# Antibody edits against a Micromonospora cytoplasmic protein

Target, a cytoplasmic protein from Micromonospora: MATFDEWLTAYDVVYRALPATSDLACPNCGHRTLRIVFTARPAAAEGYVSFWCDTCLEGIYVSRAPVPPGVTARSTDEPSEERNRGIPDYRLVT

Starting antibody Fv, each chain numbered sequentially: VH: QVQLVQSGAEVKKPGASVKVSCKASGYTFTFYIYNWMRQAPGQGLEWMGWIYTFSGTPTYADKFQGRVTFTLDTSISTAYMELSRLRSDDTAVYYCARLGNHSHRYLAYWGQGTLVTVSS VL: DVVMTQSPLSLPVTLGQPASISCRSSQSALDALGDNELHWYLQKPGQSPQLLIYLASNRASGVPDRFSGSGSGTDFTLKISRVEAEDVGVYYCMQGFPSTDTFGQGTKLEIK

Predicted starting complex, target first:
């Protein structure tokens, strides 16, 4: 099982590359299915982040992060079904 | 264990700037978010903003936008807060604090505070 | 903007008696994970604030079990079952959601 720090290391690589896609292997299972979604209030420069692997369904949540230039954040004003579309109920690593 | 040690007290004149340091030990500095608060004499706690160590990107509370700068020196595990164009009502104890984890926003670890006095 | 209202602001208590502090928010503290981002801090005289309760009801490390927190959404309560002399200080609630960290005004607990 990948640790929280291993997930943060993967997050760091993916975050810094945005808006470019990263083809990074999942720190837990090795599949190249990492996903990242930002959610923010309208006009806010920061939001929260869902970061997970679509294969092993593990990941982390970052409660506060700047939204990088060129990245479209989902809106906290949208209904939860729309905000969370495509985000599975992955196991939260802490 | 986890410690945040701040620089010593400062006395400044109106119009000057002050830079407060917050040195981290007992953990890996670069994996955390650092918050800054202040507390004027006899008053409550006021949040000033935070800095995200992964990008070095600061976020400032609206009240301080344009006067405050947060920076990092990762080589010495130190966060900095600089406040410019000081006024007498900037007299306060300034605190750095770190989140307990990235998933939530509670401030688990606090520095000892730095008194900044602004007087003519 | 979140507005935090703490009551009472001054709380004189007899040693050994219970104490209760209320914190009300203008906006829900529930985050995207369904956790209440409402936390309690104690600032003892001459000291830095210290985390007392996180996520509404979890005691921080080393906090005695006479402290308990409860509530959800916008209304939260901190209780001390039996006040001791070392509990003197100012208690702050703080909400870290949705955007800024907002502290309540503080409740000064004193032994009468």
């Amino acid at each position: 099982m990948a640790t929280f720090d291993e997930w943060l290391t993967a997050y760091d690589v993916v975050y810094r590359a945005l808006p470019a896609t990263s083809d990074l292997a999942c720190p837990n299972c090795g599949h190249r299915t990492l996903r990242i979604v930002f959610t923010a209030r309208p006009a806010a420069a920061e939001g929260y982040v869902s970061f997970w692997c679509d294969t092993c369904l593990e990941g982390i949540y970052v409660s506060r992060a700047p939204v990088p230039p060129g990245v479209t954040a989902r809106s906290t004003d949208e209904p939860s079904e729309e905000r969370n579309r495509g985000i599975p109920d992955y196991r939260l690593v802490t | 264990q986890v410690q945040l040690v701040q620089s010593g007290a400062e006395v400044k004149k109106p119009g000057a700037s002050v830079k407060v340091s917050c040195k981290a030990s007992g953990y890996t500095f670069t994996f955390y978010i650092y918050n800054w608060m202040r507390q004027a004499p006899g008053q409550g706690l006021e949040w000033m903003g935070w800095i995200y160590t992964f990008s070095g990107t600061p976020t400032y509370a609206d009240k301080f936008q344009g006067r405050v700068t947060f920076t990092l020196d990762t080589s010495i595990s130190t966060a900095y807060m600089e406040l410019s164009r000081l006024r007498s009502d900037d007299t306060a104890v300034y605190y750095c604090a770190r989140l307990g984890n990235h998933s939530h926003r509670y401030l688990a670890y606090w520095g000892q505070g730095t008194l900044v006095t602004v007087s003519s | 903007d979140v507005v935090m209202t703490q009551s009472p602001l001054s709380l004189p208590v007899t040693l050994g008696q219970p104490a209760s502090i209320s914190c009300r928010s203008s906006q829900s503290a529930l985050d995207a994970l369904g956790d209440n981002e409402l936390h309690w801090y104690l600032q003892k005289p001459g000291q830095s604030p210290q985390l007392l309760i996180y996520l509404a009801s979890n005691r921080a490390s080393g906090v005695p079990d006479r402290f308990s927190g409860s509530g959800s959404g916008t209304d939260f309560t901190l209780k001390i079952s039996r006040v001791e002399a070392e509990d003197v200080g100012v208690y702050y609630c703080m909400q870290g959601f949705p955007s800024t960290d907002t502290f309540g005004q503080g409740t000064k607990l004193e032994i009468k």

Nothing here is measured: every structure and every effect on binding is a model's prediction.

## VH Y to I at position 52, L to S at position 99

Problem: Is this CDR-H2 and CDR-H3 mutant a predicted upgrade?

Solution: No, a large downgrade. VH Y52 hydrogen-bonds to target Y11 and lies against Y15, A65 and P66, whereas VH L99 only grazes the target. Losing the tyrosine probably matters more, but the mutant cannot be reliably placed.

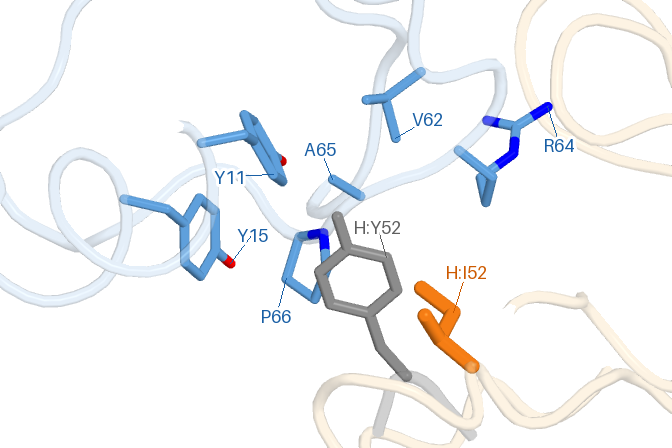
VH Y to I at position 52 near target Y11 and Y15, with the old side chain gray, the new orange and target residues blue. In every panel, a dashed line is a polar contact in that particular model; the text counts only contacts that most of the models share.

## VH S to L at position 103

Problem: Would this CDR-H3 edit help or hurt the modelled interaction?

Solution: Hurt, badly. VH S103 hydrogen-bonds to the backbone of target Y61. Leucine lacks the hydroxyl and may be too bulky, though no dependable structure confirms this.

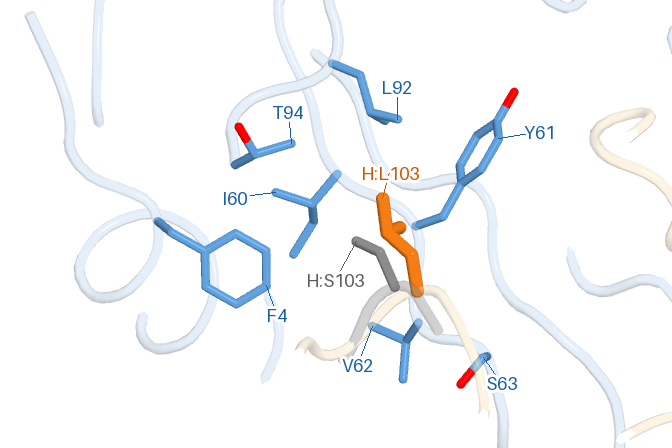
VH S to L at position 103, near target Y61 and V62.

## VH H to V at position 102

Problem: Is this CDR-H3 edit enhancing, neutral or detrimental for predicted affinity?

Solution: Strongly enhancing, and it is carried forward. Valine keeps histidine's contact with target F4 and its backbone pairing with S63, but loses L8. Neighbouring VH S103 now rests against target Y61, suggesting that a compact, branched residue seats the loop better.

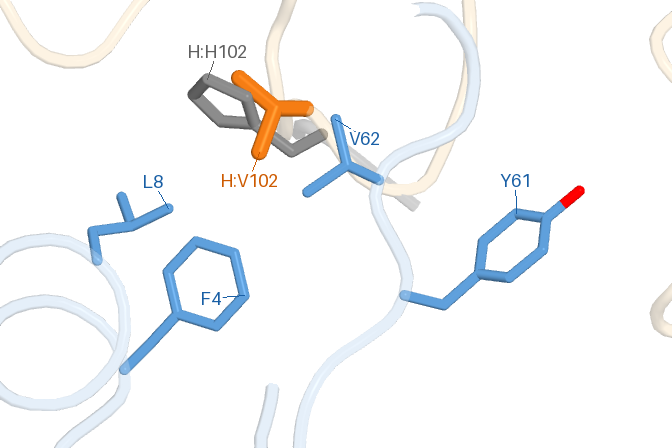
VH H to V at position 102, near target F4 and L8.

## VH R to E at position 105, VL P to V at position 98

Problem: Are these CDR-H3 and CDR-L3 edits harmful or helpful to the modelled complex?

Solution: Harmful. Glutamate replaces a like charge beside target R64 with a salt bridge, and valine makes fuller contact than proline. VL S99 loses a backbone hydrogen bond to target R64, but the contacts do not readily explain the decline.

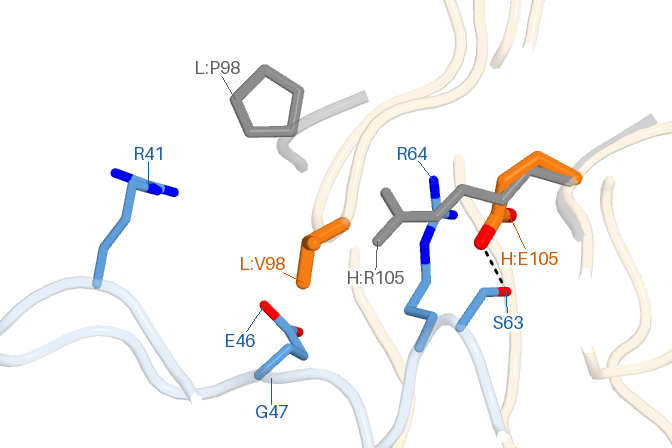
VH R to E at position 105 and VL P to V at position 98, near target R64.

## VH F to L at position 54, VL F to T at position 97

Problem: Is this CDR-H2 and CDR-L3 mutant a predicted upgrade over the best design so far?

Solution: Yes, a large one, and both edits stay. Leucine extends phenylalanine's packing along the target helix from Y11 and D12 to Y15 and R16. VL 97, previously without a steady contact, gains a backbone hydrogen bond to target R64. Either edit could be responsible.

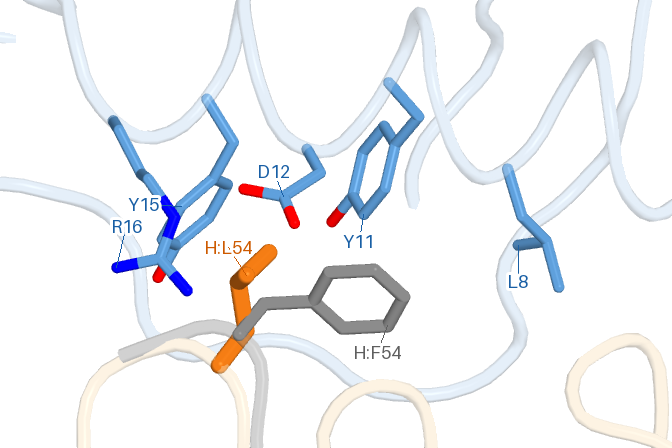
VH F to L at position 54, near target Y11, D12, Y15 and R16.

## VH T to N at position 57, VL A to M at position 32

Problem: Is this CDR-H2 and CDR-L1 mutant an expected upgrade?

Solution: No, a downgrade. VH 57 still meets target P66, and VL 32 still meets target Y48 and Y61, so the contacts leave the result unexplained.

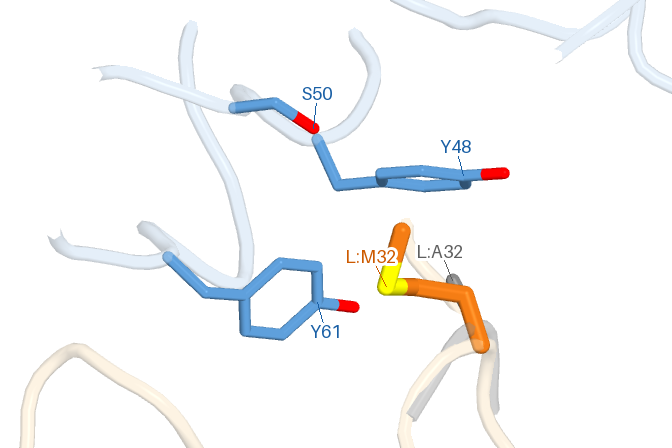
VL A to M at position 32, near target Y48 and Y61.

## VH R to Y at position 105, VL S to K at position 99

Problem: Would these edits help or hurt predicted binding?

Solution: Hurt, severely. Tyrosine loses arginine's hydrogen bond to target Y61. In CDR-L3, lysine loses serine's bonds to target R41 and E46, and its positive charge may sit poorly near R41.

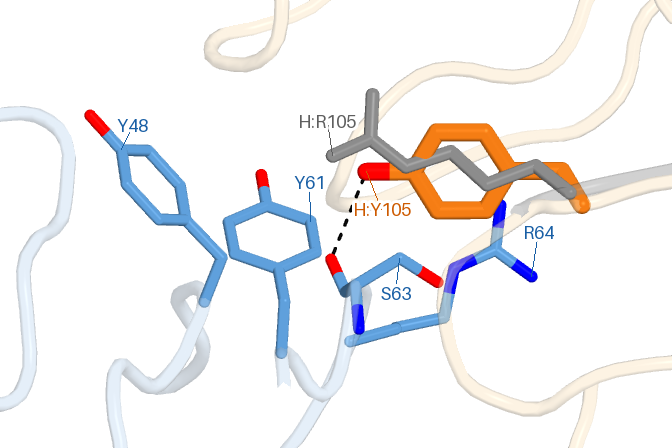
VH R to Y at position 105, near target Y61, S63 and R64.

## VH V to T at position 102, VL P to V at position 98

Problem: Classify this mutant's effect on computed affinity: enhancing, neutral or detrimental?

Solution: Neutral, so it is not kept. Threonine, valine-shaped but more polar, retains the backbone bonds to target S63 while losing F4 and L8. VL V98 adds contacts with target Y48 and R64, which may compensate.

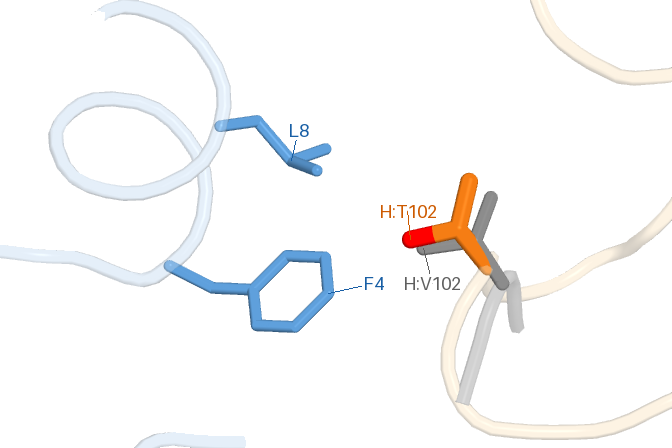
VH V to T at position 102, near target F4 and L8.

## VH R to Y at position 105, VL D to W at position 101

Problem: Is this pair harmful or helpful to the predicted complex?

Solution: Very harmful, and no trustworthy binding geometry emerges. VL D101 in CDR-L3 forms a salt bridge with target R64, which bulky, uncharged tryptophan cannot replace. Removing VH R105, which hydrogen-bonds to target Y61 and S63, may also contribute.

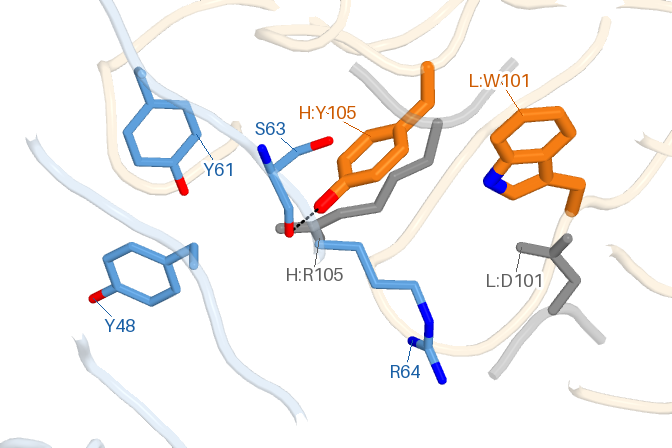
VH R to Y at position 105 and VL D to W at position 101, near target R64.

## VH N to I at position 101

Problem: Is this CDR-H3 edit a predicted upgrade over the best design so far?

Solution: No, a steep downgrade. Asparagine only brushes target F4. Isoleucine reaches target V62, but VH V102 loses its backbone bonds to target S63. The new hydrophobic contact seems to pull the loop out of alignment.

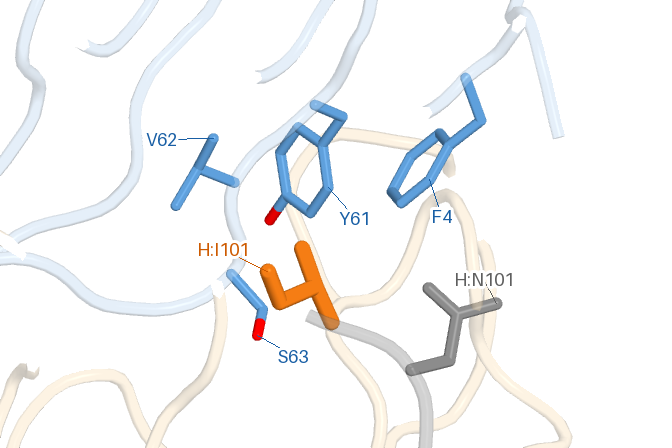
VH N to I at position 101, near target V62 and S63.

## VH N to Y at position 35, L to M at position 54

Problem: Is this CDR-H1 and CDR-H2 mutant a modelled upgrade?

Solution: No, a large downgrade. Tyrosine hydrogen-bonds to target R64, which asparagine scarcely reaches, but methionine gives up leucine's packing against target Y15 and R16. Contacts also disappear in CDR-H3 and CDR-L3, perhaps because tyrosine crowds them.

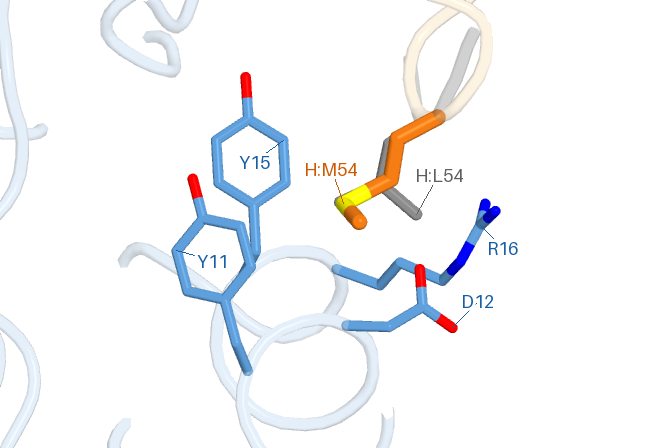
VH L to M at position 54, near target Y15 and R16.

## VH I to D at position 33, VL P to V at position 98

Problem: Would these CDR-H1 and CDR-L3 edits help or hurt predicted binding?

Solution: Help, and both are carried forward. Where proline meets only target G47, valine adds E46, Y48 and a backbone hydrogen bond to R64. Aspartate has less contact with R64 than isoleucine but may attract its charge. Neither edit is tested alone.

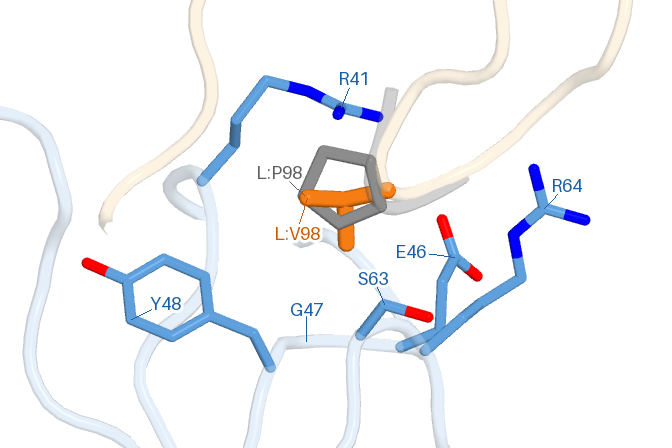
VL P to V at position 98, near target E46, G47, Y48 and R64.

## VH F to N at position 31, VL T to Y at position 100

Problem: Is this CDR-H1 and CDR-L3 pair enhancing, neutral or detrimental for predicted affinity?

Solution: Detrimental. Phenylalanine covers D5, L8 and T9 on the target helix, while the smaller asparagine reaches only L8. Tyrosine loses threonine's backbone bond to target R64. Both losses plausibly count.

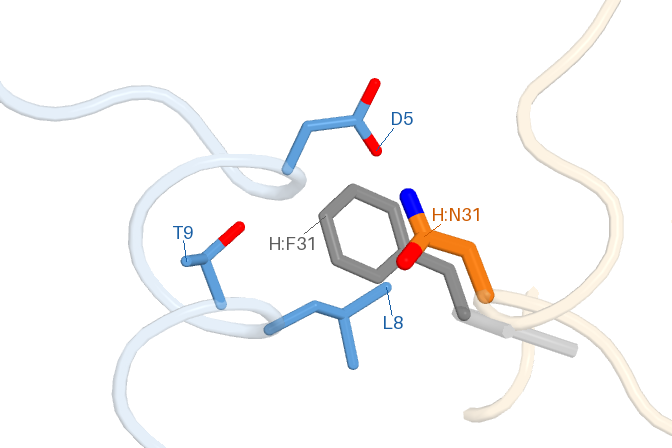
VH F to N at position 31, near target D5, L8 and T9.

## VH V to F at position 102, VL A to D at position 32

Problem: Are these edits harmful or helpful to the modelled complex?

Solution: Very harmful, despite added contacts. Phenylalanine reaches beyond target F4 to L8, I60, Y61 and V62. Aspartate trades contact with target Y61 for a hydrogen bond to Y48 and a salt bridge with R83. Crowding, or burying a charge, may outweigh these gains.

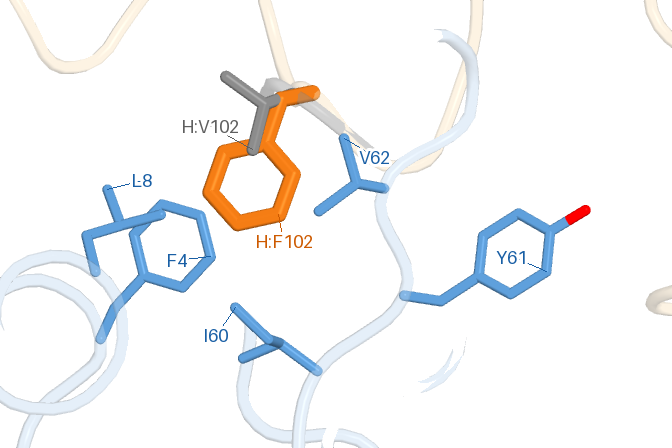
VH V to F at position 102, near target F4, L8 and V62.

## VH V to L at position 102, R to Y at position 105

Problem: Is this mutant a predicted upgrade over the best design so far?

Solution: No, a large downgrade. Leucine meets target L8 instead of F4, while tyrosine bonds to the backbone of target S63 instead of its side chain. These modest shifts do not clearly explain such a drop.

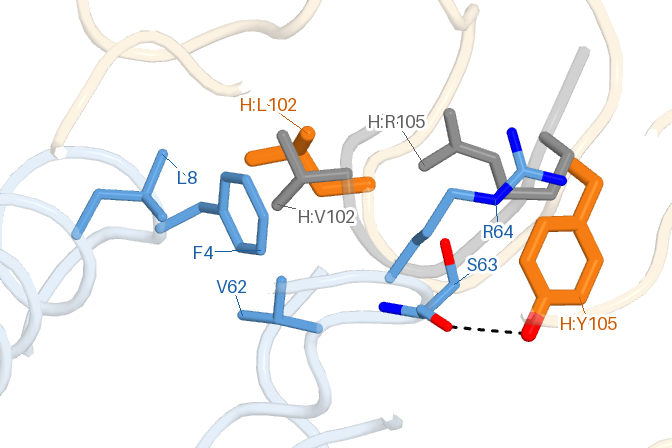
VH V to L at position 102 and R to Y at position 105, near target L8 and S63.

## VH V to S at position 102, VL V to Y at position 98

Problem: Is this mutant an expected upgrade?

Solution: No, a major downgrade. Small, polar serine loses target F4. Tyrosine leaves target E46, G47 and Y48 for R41, and VL T97 and T100 lose their backbone bonds to target R64, suggesting that the ring displaces CDR-L3.

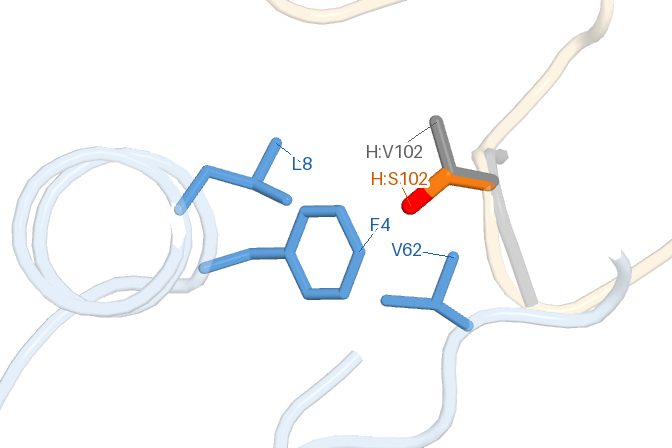
VH V to S at position 102, near target F4 and L8.

## VH R to W at position 105, VL S to Q at position 99

Problem: Would these edits help or hurt the computed interaction?

Solution: Hurt, greatly. Tryptophan loses arginine's hold on target S63, and glutamine keeps serine's bond to target R41 but loses E46. Both larger residues probably fit this polar patch poorly.

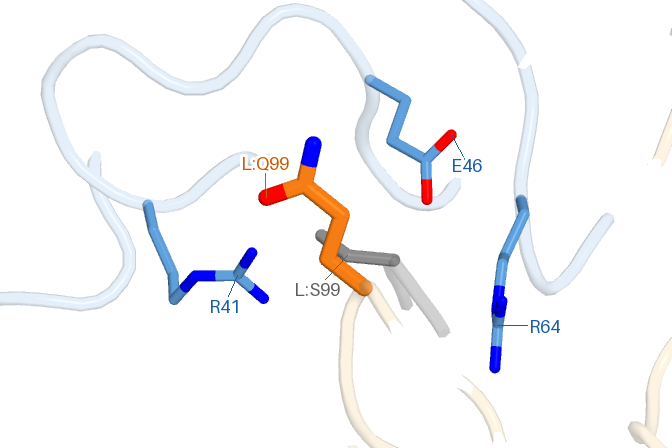
VL S to Q at position 99, near target R41 and E46.

## What does this target want from a binder?

The best design overall is predicted to bind far better than the start. In VH it carries I to D at position 33, F to L at position 54 and H to V at position 102. In VL it carries F to T at position 97 and P to V at position 98.

Its sequence: VH: QVQLVQSGAEVKKPGASVKVSCKASGYTFTFYDYNWMRQAPGQGLEWMGWIYTLSGTPTYADKFQGRVTFTLDTSISTAYMELSRLRSDDTAVYYCARLGNVSHRYLAYWGQGTLVTVSS VL: DVVMTQSPLSLPVTLGQPASISCRSSQSALDALGDNELHWYLQKPGQSPQLLIYLASNRASGVPDRFSGSGSGTDFTLKISRVEAEDVGVYYCMQGTVSTDTFGQGTKLEIK

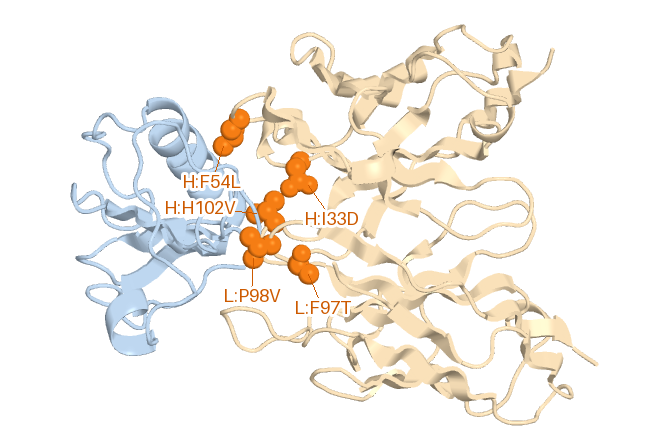
The final complex, target pale blue and binder pale orange, with side chains that differ from the start as orange spheres.

Along the target helix, the predictions favor aromatic or hydrophobic side chains: VH F31, Y52 and L54. Beside target Y61 to S63, they favor a CDR-H3 that keeps its backbone pairing, with VH N101, compact V102 and small, hydrogen-bonding S103, each supported by a single-edit comparison.

Around target R64, they favor the negative charge of VL D101 and backbone bonds from VL T97, V98 and T100, with small VL S99 bridging target R41 and E46. Every mutant replacing VH R105 fares worse despite its like charge, though each carries a second edit.

The predictions argue against bulk at VH 102 and 103 and, less certainly, at VL 32 and 98 to 101. They also discourage gaining a hydrophobic contact at the cost of the backbone pairing with target S63.